User: The target is the NAD-capped RNA hydrolase NudC from Gammaproteobacteria.

Target sequence: MLYENFEPGVIAPSRSDGPVIWFAFQAGKLMMFDDGQGASVPQVVDFSELNVGYKSTYFLGLYFGQPVYAVHIPDDVILPEPFFLKDLRGLMTTFEETVFLIAGRALQIVQWDVDHQFCSRCGAETAFHHTDRAKECPSCEYTQYPRISPCVIGLITRGPEILLARSASFPSGMYSTLAGFVEPGETLEQAFAREVQEEVGVSIRNISYKSSQPWPFPHSLMVGFQAEFADGDIKVDGIEIQEADWFLVDQLPLVPPEGSIARYLIDQYADQCADQWKR

Starting minibinder: NDDDQAEIRSLFFRTMMAYLMVISNGDDDDDELSDDEAIEMLQIYDEYIARLQRLIDRGAGNERQKKELEQSKKILQNMRSDLAAKRARR

The predicted pose of the binder on its target:
């Protein structure tokens, strides 16, 4: 669903005859214009036609066969009429769903460009890698790839029950699946088991991948699992997790909205439990 | 009809995206979500709920979608109450 009609890529096709879609960002905000038919992004053959100074462009892929690029506009560039800046979060009503997600990808890549203009090892100005989406240091050869933080998220099952937990950051009354970042040296499954033990004090078994979801605000990759309860009594850490409990799949508390990976994991298992009773 | 179902699915997707932006903002630092940013996102969420409610009121939507709309309203109510409580402590 999320990538229908969008073919991602790093290396632009050698031929570019028609207009290109440009997602240009300055200081984390998207450059737009309004020609009387609503706010939109530029569609021109070459970004230079717009007379807007820019530092870099990044090919993102093809949207209905039309090339799509991200552009880094330095903060000191003055945008000429008719261009203005808009926070992407305020554009949810403007863009179709797929376009909004592509714009989010563009933002993540531009922010990576902004954050990696100088080599983190030696301080020299970085250059673009010729084949990879990467920054290369011409002085010390250190290479910096876009940051993607893997985060495991998973549903713990015990027959007709699932373990849900509450964090202080959740809307009041909401319970959700457990999540946590992967540490160096871990497999995804090891990270999930460790987070479960640390946050709610139980052990799990039969850890199974179910789905993944990119979240480019700012650069997370959510990796979704289901696991079975193995042993232990719930003991929350009181720091990340304030409350946790077992809930019957047909008597759930307030949970995240449909479409989120947390809700997908919950609903998939709840449907599985219902089907077992209808056999 | 099929057009109504497509619109309902699109609106729920957009409410979910607005929700995720509210709860995930500031994950990597100690700064809390800007009050102005939170208010704007909650207004967008509310607009989508209103459009969903109009579709439901005219007979579109199945029972699962009706339940999801009611849950979405509860989420919005709780997020607004949480924001109001944070502002009162200031």
């Amino acid at each position: 669903m999320l990538y229908e009609n969008f073919e991602p890529g790093v290396i632009a096709p050698s031929r570019s005859d028609g207009p290109v879609i440009w997602f240009a960002f300055q200081a984390g905000k998207l450059m737009m214009f309004d020609d009387g038919q609503g706010a939109s992004v530029p569609q021109v053959v070459d970004f230079s036609e717009l007379n807007v100074g820019y530092k870099s462009t990044y090919f993102l892929g093809l949207y209905f066969g039309q090339p799509v690029y991200a552009v880094h506009i330095p903060d000191d560039v003055i945008l000429p009429e008719p261009f203005f800046l808009k926070d992407l979060r305020g554009l949810m009503t403007t863009f179709e769903e797929t376009v909004f997600l592509i714009a989010g990808r563009a933002l993540q890549i531009v922010q990576w460009d902004v954050d990696h203009q100088f080599c983190s090892r030696c301080g020299a100005e970085t250059a673009f890698h010729h084949t990879d989406r990467a920054k290369e240091c011409p002085s010390c050869e250190y290479t910096q790839y876009p940051r993607i933080s893997p985060c495991v998220i998973g549903l713990i099952t015990r027959g007709p029950e699932i373990l849900l937990a509450r964090s202080a950051s959740f809307p009041s009354g909401m319970y959700s699946t457990l999540a946590g970042f992967v540490e160096p040296g871990e497999t995804l499954e090891q990270a999930f088991a460790r987070e479960v033990q640390e946050e709610v004090g139980v052990s799990i078994r039969n850890i199974s991948y179910k789905s993944s979801q990119p979240w480019p605000f700012p650069h997370s990759l959510m990796v979704g699992f289901q696991a079975e309860f193995a042993d232990g009594d719930i003991k929350v850490d009181g720091i990340e997790i304030q409350e946790a409990d077992w809930f019957l799949v047909d008597q759930l508390p307030l949970v995240p909205p449909e479409g989120s990976i947390a809700r997908y994991l919950i609903d998939q298992y709840a449907d599985q439990c219902a089907d077992q009773w209808k056999r | 009809n099929d057009d109504d179902q497509a619109e309902i699915r699109s609106l729920f997707f957009r409410t979910m995206m607005a929700y995720l932006m509210v709860i995930s903002n500031g994950d990597d630092d100690d700064d809390e979500l800007s009050d102005d940013e939170a208010i704007e996102m909650l207004q967008i969420y509310d607009e989508y709920i209103a459009r969903l409610q109009r579709l439901i009121d005219r007979g579109a939507g199945n029972e699962r979608q009706k339940k999801e709309l009611e849950q979405s309203k509860k989420i919005l109510q709780n997020m607004r109450s949480d924001l109001a409580a944070k502002r009162a402590r200031r």

Model: Every structure and binding outcome here comes from computed models rather than measurements.

User: Suppose the binder gets R to W at position 14, N to F at 25 and Q to N at 71. Is that an upgrade?

Model: Yes, a predicted upgrade, and all three changes carry forward. In the binder's first helix, R14 hydrogen-bonds to the target backbone at M92 and F95, whereas W14 lies against target M92, E96, E97 and F100. F25 finds no steady partner, and N71, in the third helix, keeps a hydrogen bond to target V255 but leaves L254. A broad ring covering a partly nonpolar patch plausibly helps, though its share is not isolated.

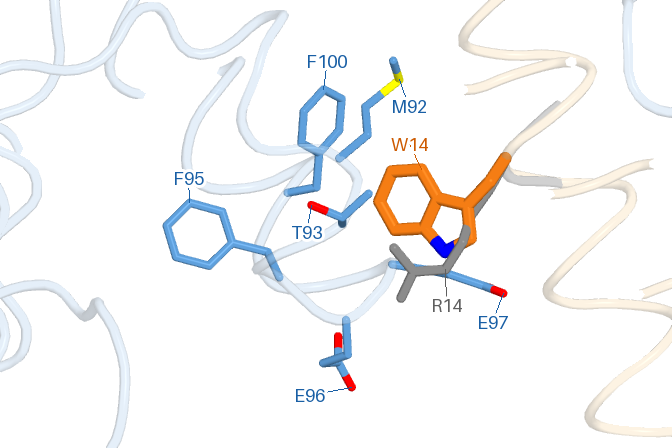
R to W at position 14 near target M92, E97 and F100, with the old side chain gray, the new one orange and target residues blue. In every panel, a dashed line is a polar contact in that particular model; the text goes by what most predictions agree on, which may be fewer bonds.

User: Could W to R at position 14, Y to F at 19 and M to Y at 21 cost some grip?

Model: Yes, the modelled grip loosens against the best design so far. All three sit in the first helix. R14 only grazes the target, F19 loses target P256, and Y21 trades target F100, W215 and F217 for G90 while staying on R89. Less nonpolar burial is a likely cause.

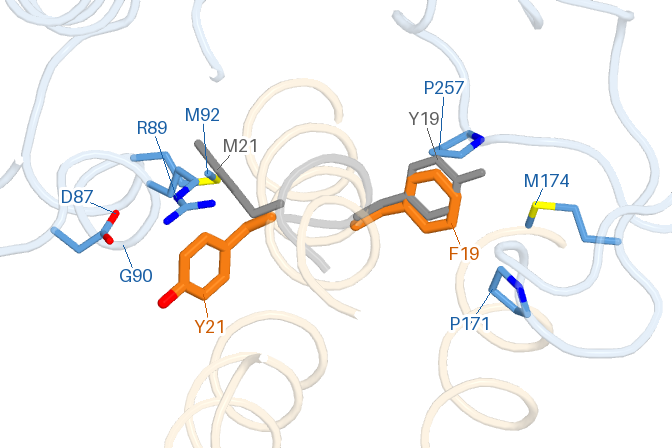
Y to F at position 19 and M to Y at 21, near target R89, G90, P171 and P257.

User: Is W to Y at position 14, with Y to L at 19 and M to E at 21, a downgrade from the best design so far?

Model: Yes, a large predicted downgrade. Y14 still covers target M92 and F100, but L19 keeps only P257 of the target's P171, M174, P256 and P257 patch. E21 forms a salt bridge with target R89 while abandoning the aromatic cluster, apparently a poor trade.

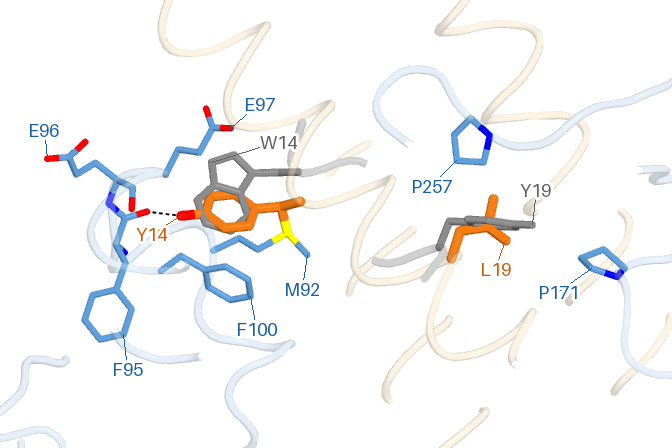
W to Y at position 14 and Y to L at 19, near target M92, F100, P171 and P257.

User: Would M to R at position 17, L to A at 33 and K to R at 74 improve binding?

Model: No, predicted binding is far worse. In the first helix, M17 rests on target F100 and W215, but R17 meets M92 instead, and the binder shifts. A33, in a loop, loses target R89, while R74 stays on target L254. A charge may suit the greasy site at 17 poorly.

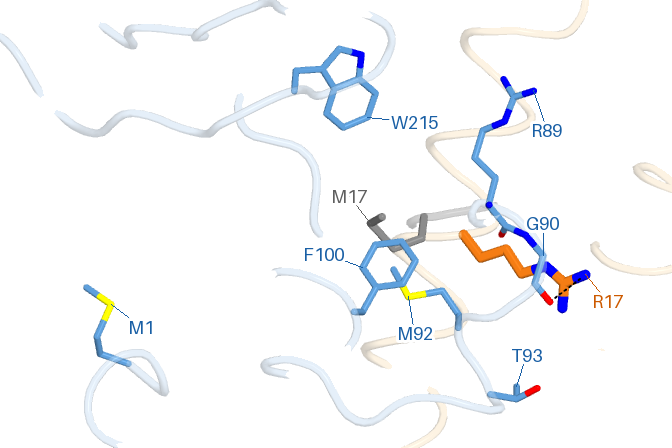
M to R at position 17, near target M92, F100 and W215.

User: Could M to V at position 17, E to Q at 37 and I to Y at 44 weaken the hold?

Model: Yes, the computed hold weakens greatly. Short V17 touches target M92 instead of F100 and W215. In the second helix, neutral Q37 loses the salt bridge to target R89, and Y44 leaves target M92 for G90 and a hydrogen bond to K86. The binder moves, so the blame is hard to divide.

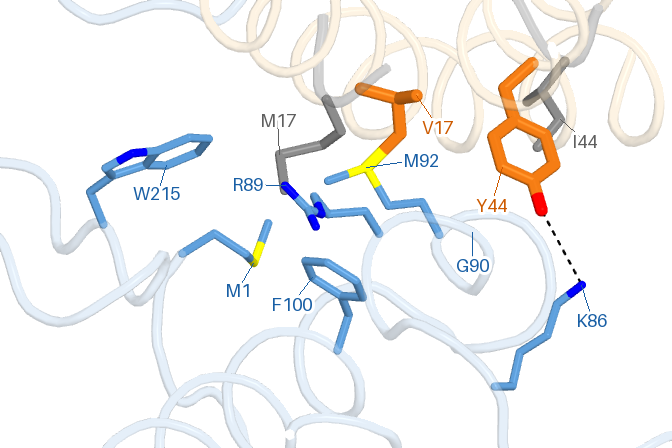
M to V at position 17 and I to Y at 44, near target K86, M92, F100 and W215.

User: Should E to D at position 37, I to L at 44 and R to Y at 64 count as a step back?

Model: Yes, a big one in the predictions. D37 pairs with target K29 instead of R89 and sits near the like-charged D87. L44 moves from target M92 to G90 and T93. In the third helix, Y64 replaces a salt bridge to target D267 with a hydrogen bond and packing. The binder shifts and W14 loses target M92, which may outweigh the new contacts.

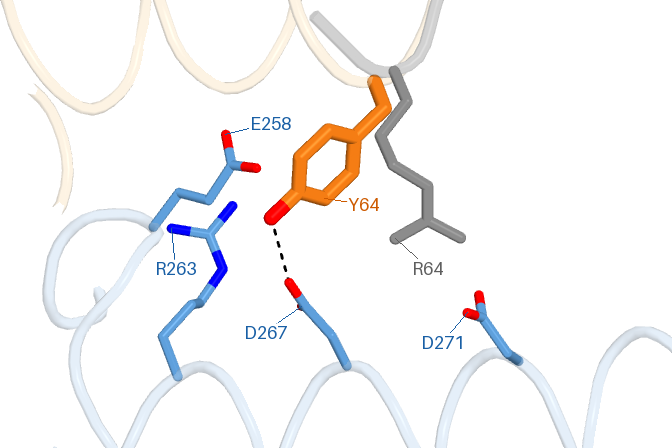
R to Y at position 64, near target E258, R263 and D267.

User: Suppose we swap F to Y at position 13, Y to R at 48 and I to P at 75. Is that better?

Model: No, it is predicted to be far worse, and the binder cannot be placed reliably. Beforehand, F13 lies on target E97 and L101, Y48 skims target M92 and T93, and I75 covers target M174, L254 and P257. Proline lacks the backbone hydrogen a helix needs, so it may disrupt the third helix.

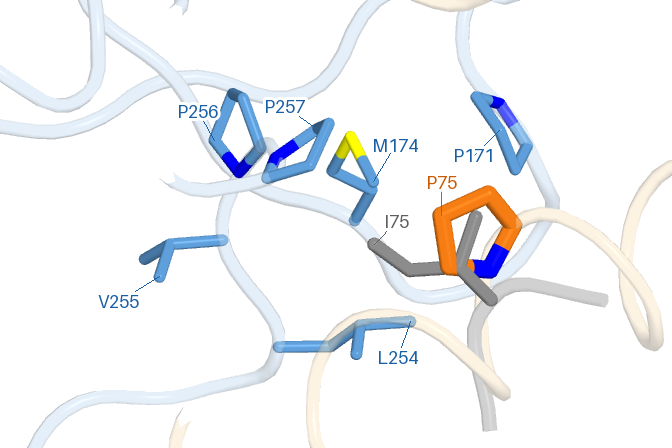
I to P at position 75, laid onto the earlier design's pose near target M174, L254 and P257.

User: Could R to A at position 9, S to K at 10 and M to I at 17 loosen the grip?

Model: Yes, the expected grip loosens sharply. Early in the first helix, R9 brushes target E97 and S10 hydrogen-bonds to it. Neither replacement makes steady contact, despite lysine's complementary charge. I17 touches target M92 in place of F100 and W215. Either loss could matter.

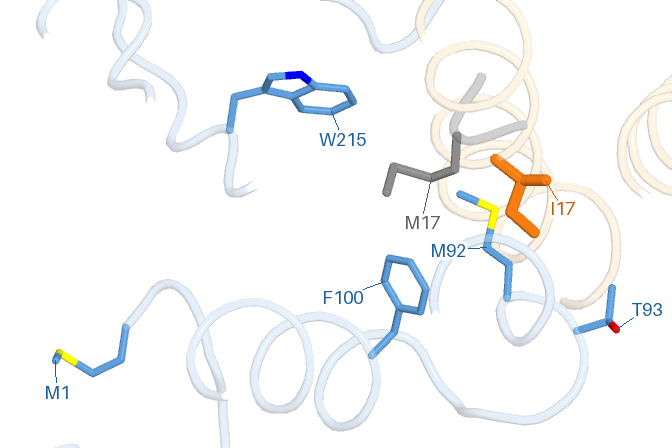
M to I at position 17, near target M92, F100 and W215.

User: Is Y to I at position 19, with E to D at 68 and N to S at 78, a downgrade?

Model: Yes, a steep predicted downgrade. In the third helix, D68 preserves the salt bridge to target R263, and S78 the hydrogen bond to target S172's backbone. I19, however, loses the whole proline-rich patch, and the binder shifts. That points toward the missing ring at 19.

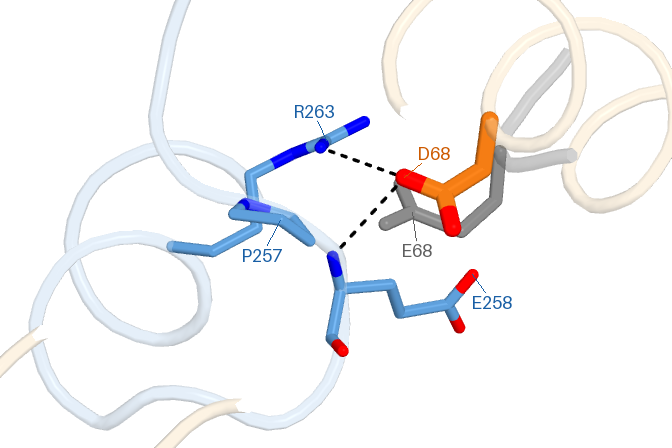
E to D at position 68, near target P257, E258 and R263.

User: Would M to Q at position 16, I to V at 75 and N to S at 78 be an upgrade?

Model: No, a modelled downgrade. In the first helix, polar Q16 gives up target P257 and S260, keeping G259 and adding E258. Smaller V75 also loses target P257, while S78 keeps its hydrogen bond. Uncovering that proline's nonpolar ring may be the cost.

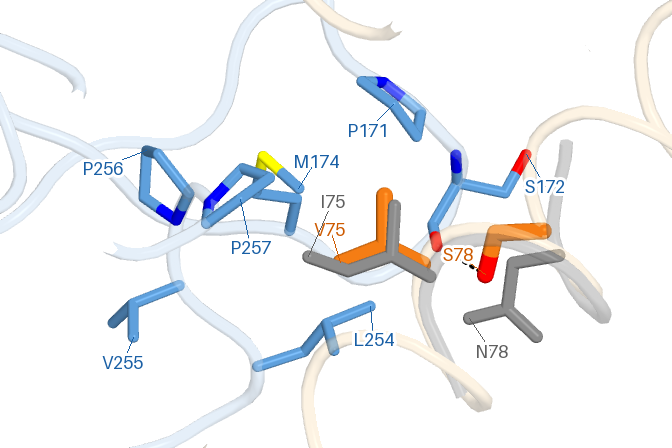
I to V at position 75 and N to S at 78, near target S172, M174 and P257.

User: Could M to I at position 17, R to H at 64 and K to M at 74 cost any grip?

Model: No, the predicted grip stays about the same, and the best design so far stands. This time I17 touches target F100 as well as M92, and binder F25 picks up target W215, perhaps compensating. H64 exchanges the salt bridge to target D267 for a hydrogen bond to E258, and M74 stays on target L254. Isoleucine at 17 is thus tolerable in some company.

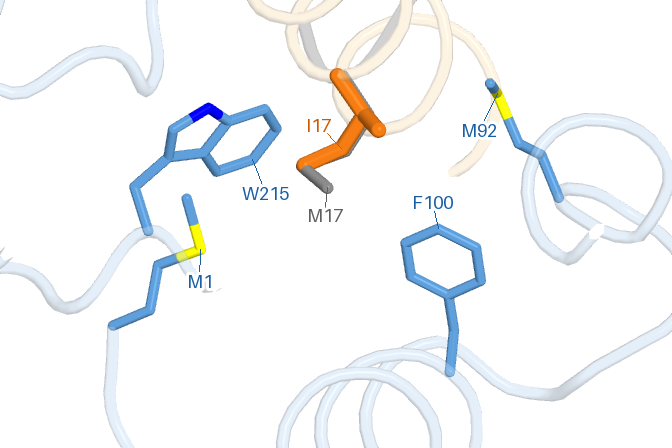
M to I at position 17, near target M92, F100 and W215.

User: Does M to F at position 17, with A to D at 18 and I to L at 75, rank below the best design so far?

Model: Yes, it is a predicted downgrade. F17 has no steady contact, D18 loses alanine's light touch on target M92, and the binder shifts. L75 keeps isoleucine's partners and adds target P171, so the trouble more likely lies in the first helix.

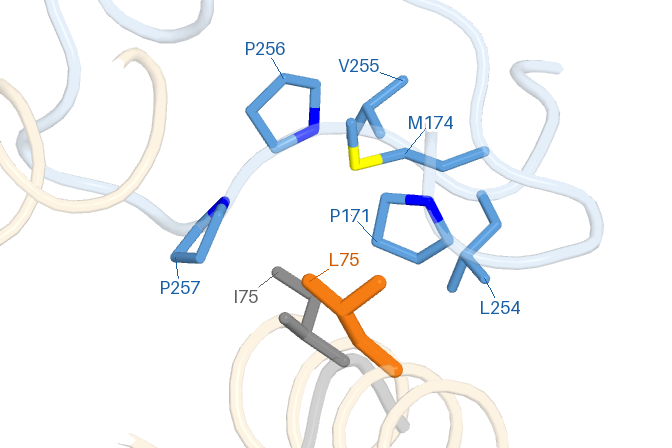
I to L at position 75, near target P171, M174, L254 and P257.

User: Suppose someone tries M to W at position 17, Y to F at 19 and I to F at 23. Does binding improve?

Model: No, computed binding declines. W17 reaches target F100, L101 and F217, but both it and binder M21 are now off target W215. F19 again loses target P256, and F23, further along the helix, stays on target P171. Extra bulk may crowd the aromatic site, or the missing tyrosine hydroxyl may matter.

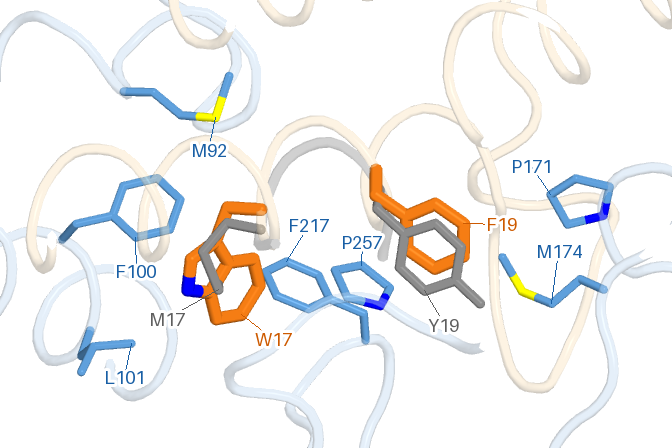
Y to F at position 19 and M to W at 17, near target F100, L101, P171 and F217.

User: Could Y to E at position 19, E to I at 37 and E to Q at 68 weaken the hold?

Model: Yes, the predicted hold is far weaker, with no trustworthy placement. The variant puts a charge where Y19 covers nonpolar target residues, and removes the charges that pair with target R89 and R263. Any of these could contribute.

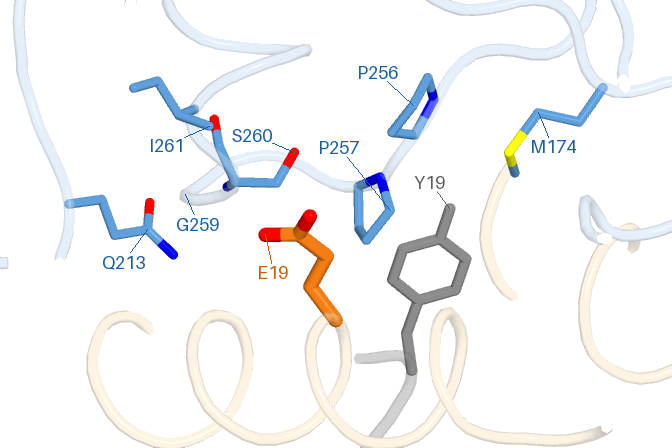
Y to E at position 19, laid onto the earlier design's pose near target M174, P256 and P257.

User: Should F to R at position 13, M to Y at 21 and M to Y at 41 be considered a downgrade?

Model: Yes, a large one in the models. R13 gains a salt bridge to target E97 but leaves L101, and binder S10 loses its bond to E97. Y21 drops target W215, while binder M17 loses target F100. In the second helix, Y41 keeps target R89 and M92 and adds a backbone hydrogen bond. The polar gains seem not to repay the lost packing.

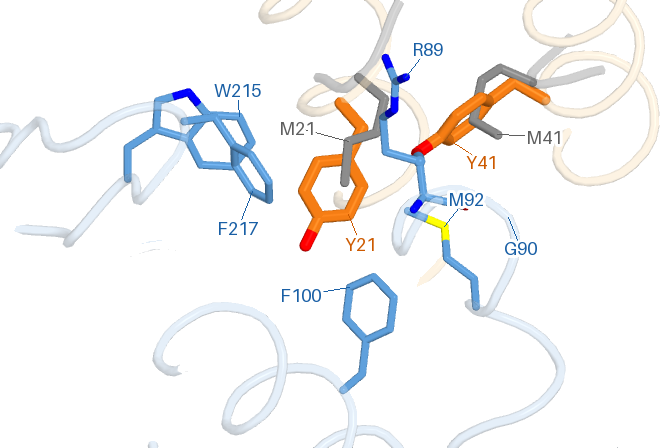
M to Y at positions 21 and 41, near target R89, M92, F100 and W215.

User: Would S to T at position 24, Y to M at 48 and D to E at 82 be an upgrade?

Model: Yes, a predicted upgrade, and all three changes are kept. In the first helix, T24 retains the hydrogen bond to target W215 and now packs against F217, plausibly through its extra methyl group. In the second, M48 settles on target T93, which tyrosine only skimmed. In the third, E82 loses the hydrogen bonds to target S172, so those appear dispensable here. No single change can take the credit.

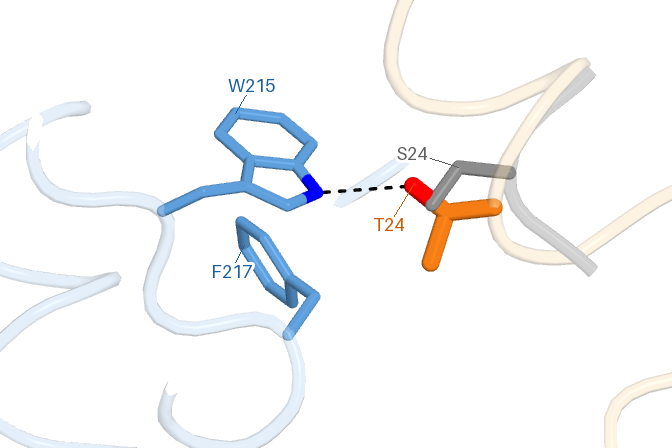
S to T at position 24, near target W215 and F217.

User: Which design is best overall, and what does this target want?

Model: That last variant is best, and is predicted to bind far better than the start. It carries W14, T24, F25, M48, N71 and E82.

Final sequence: NDDDQAEIRSLFFWTMMAYLMVITFGDDDDDELSDDEAIEMLQIYDEMIARLQRLIDRGAGNERQKKELENSKKILQNMRSELAAKRARR

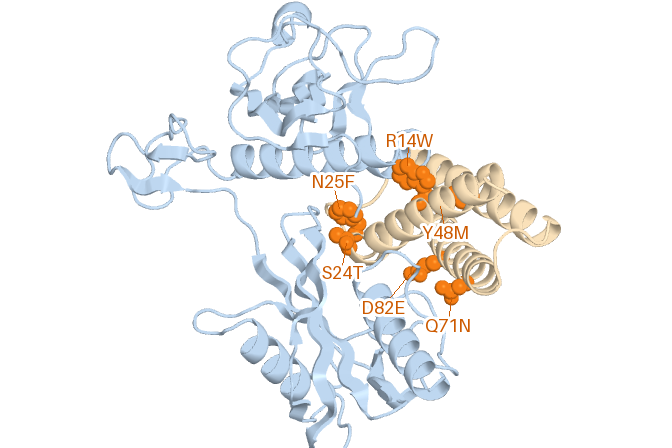
The final complex, with the target pale blue, the binder pale orange and side chains that differ from the start as orange spheres.

Since changes come in groups, each preference is an inference. The predictions favor a largely nonpolar first helix: F13 on target L101, W14 on target M92 and F100, flexible methionines at 17 and 21 against target F100 and W215, and a small hydroxyl side chain at 24 bonding to target W215. They also favor Y19 and a nonpolar residue such as I75 covering the target's M174 and P257 patch.

Around that core, the better designs keep binder S10 bonded to target E97, E68 paired with target R263, and E37 near target R89 or K29. Binder positions 64, 74 and 82 look more forgiving. The predictions argue against charges at 13, 17, 19 or 21, replacing Y19, bulky rings at 17 or 21, proline in the third helix, and new polar contacts that come at the price of nonpolar packing.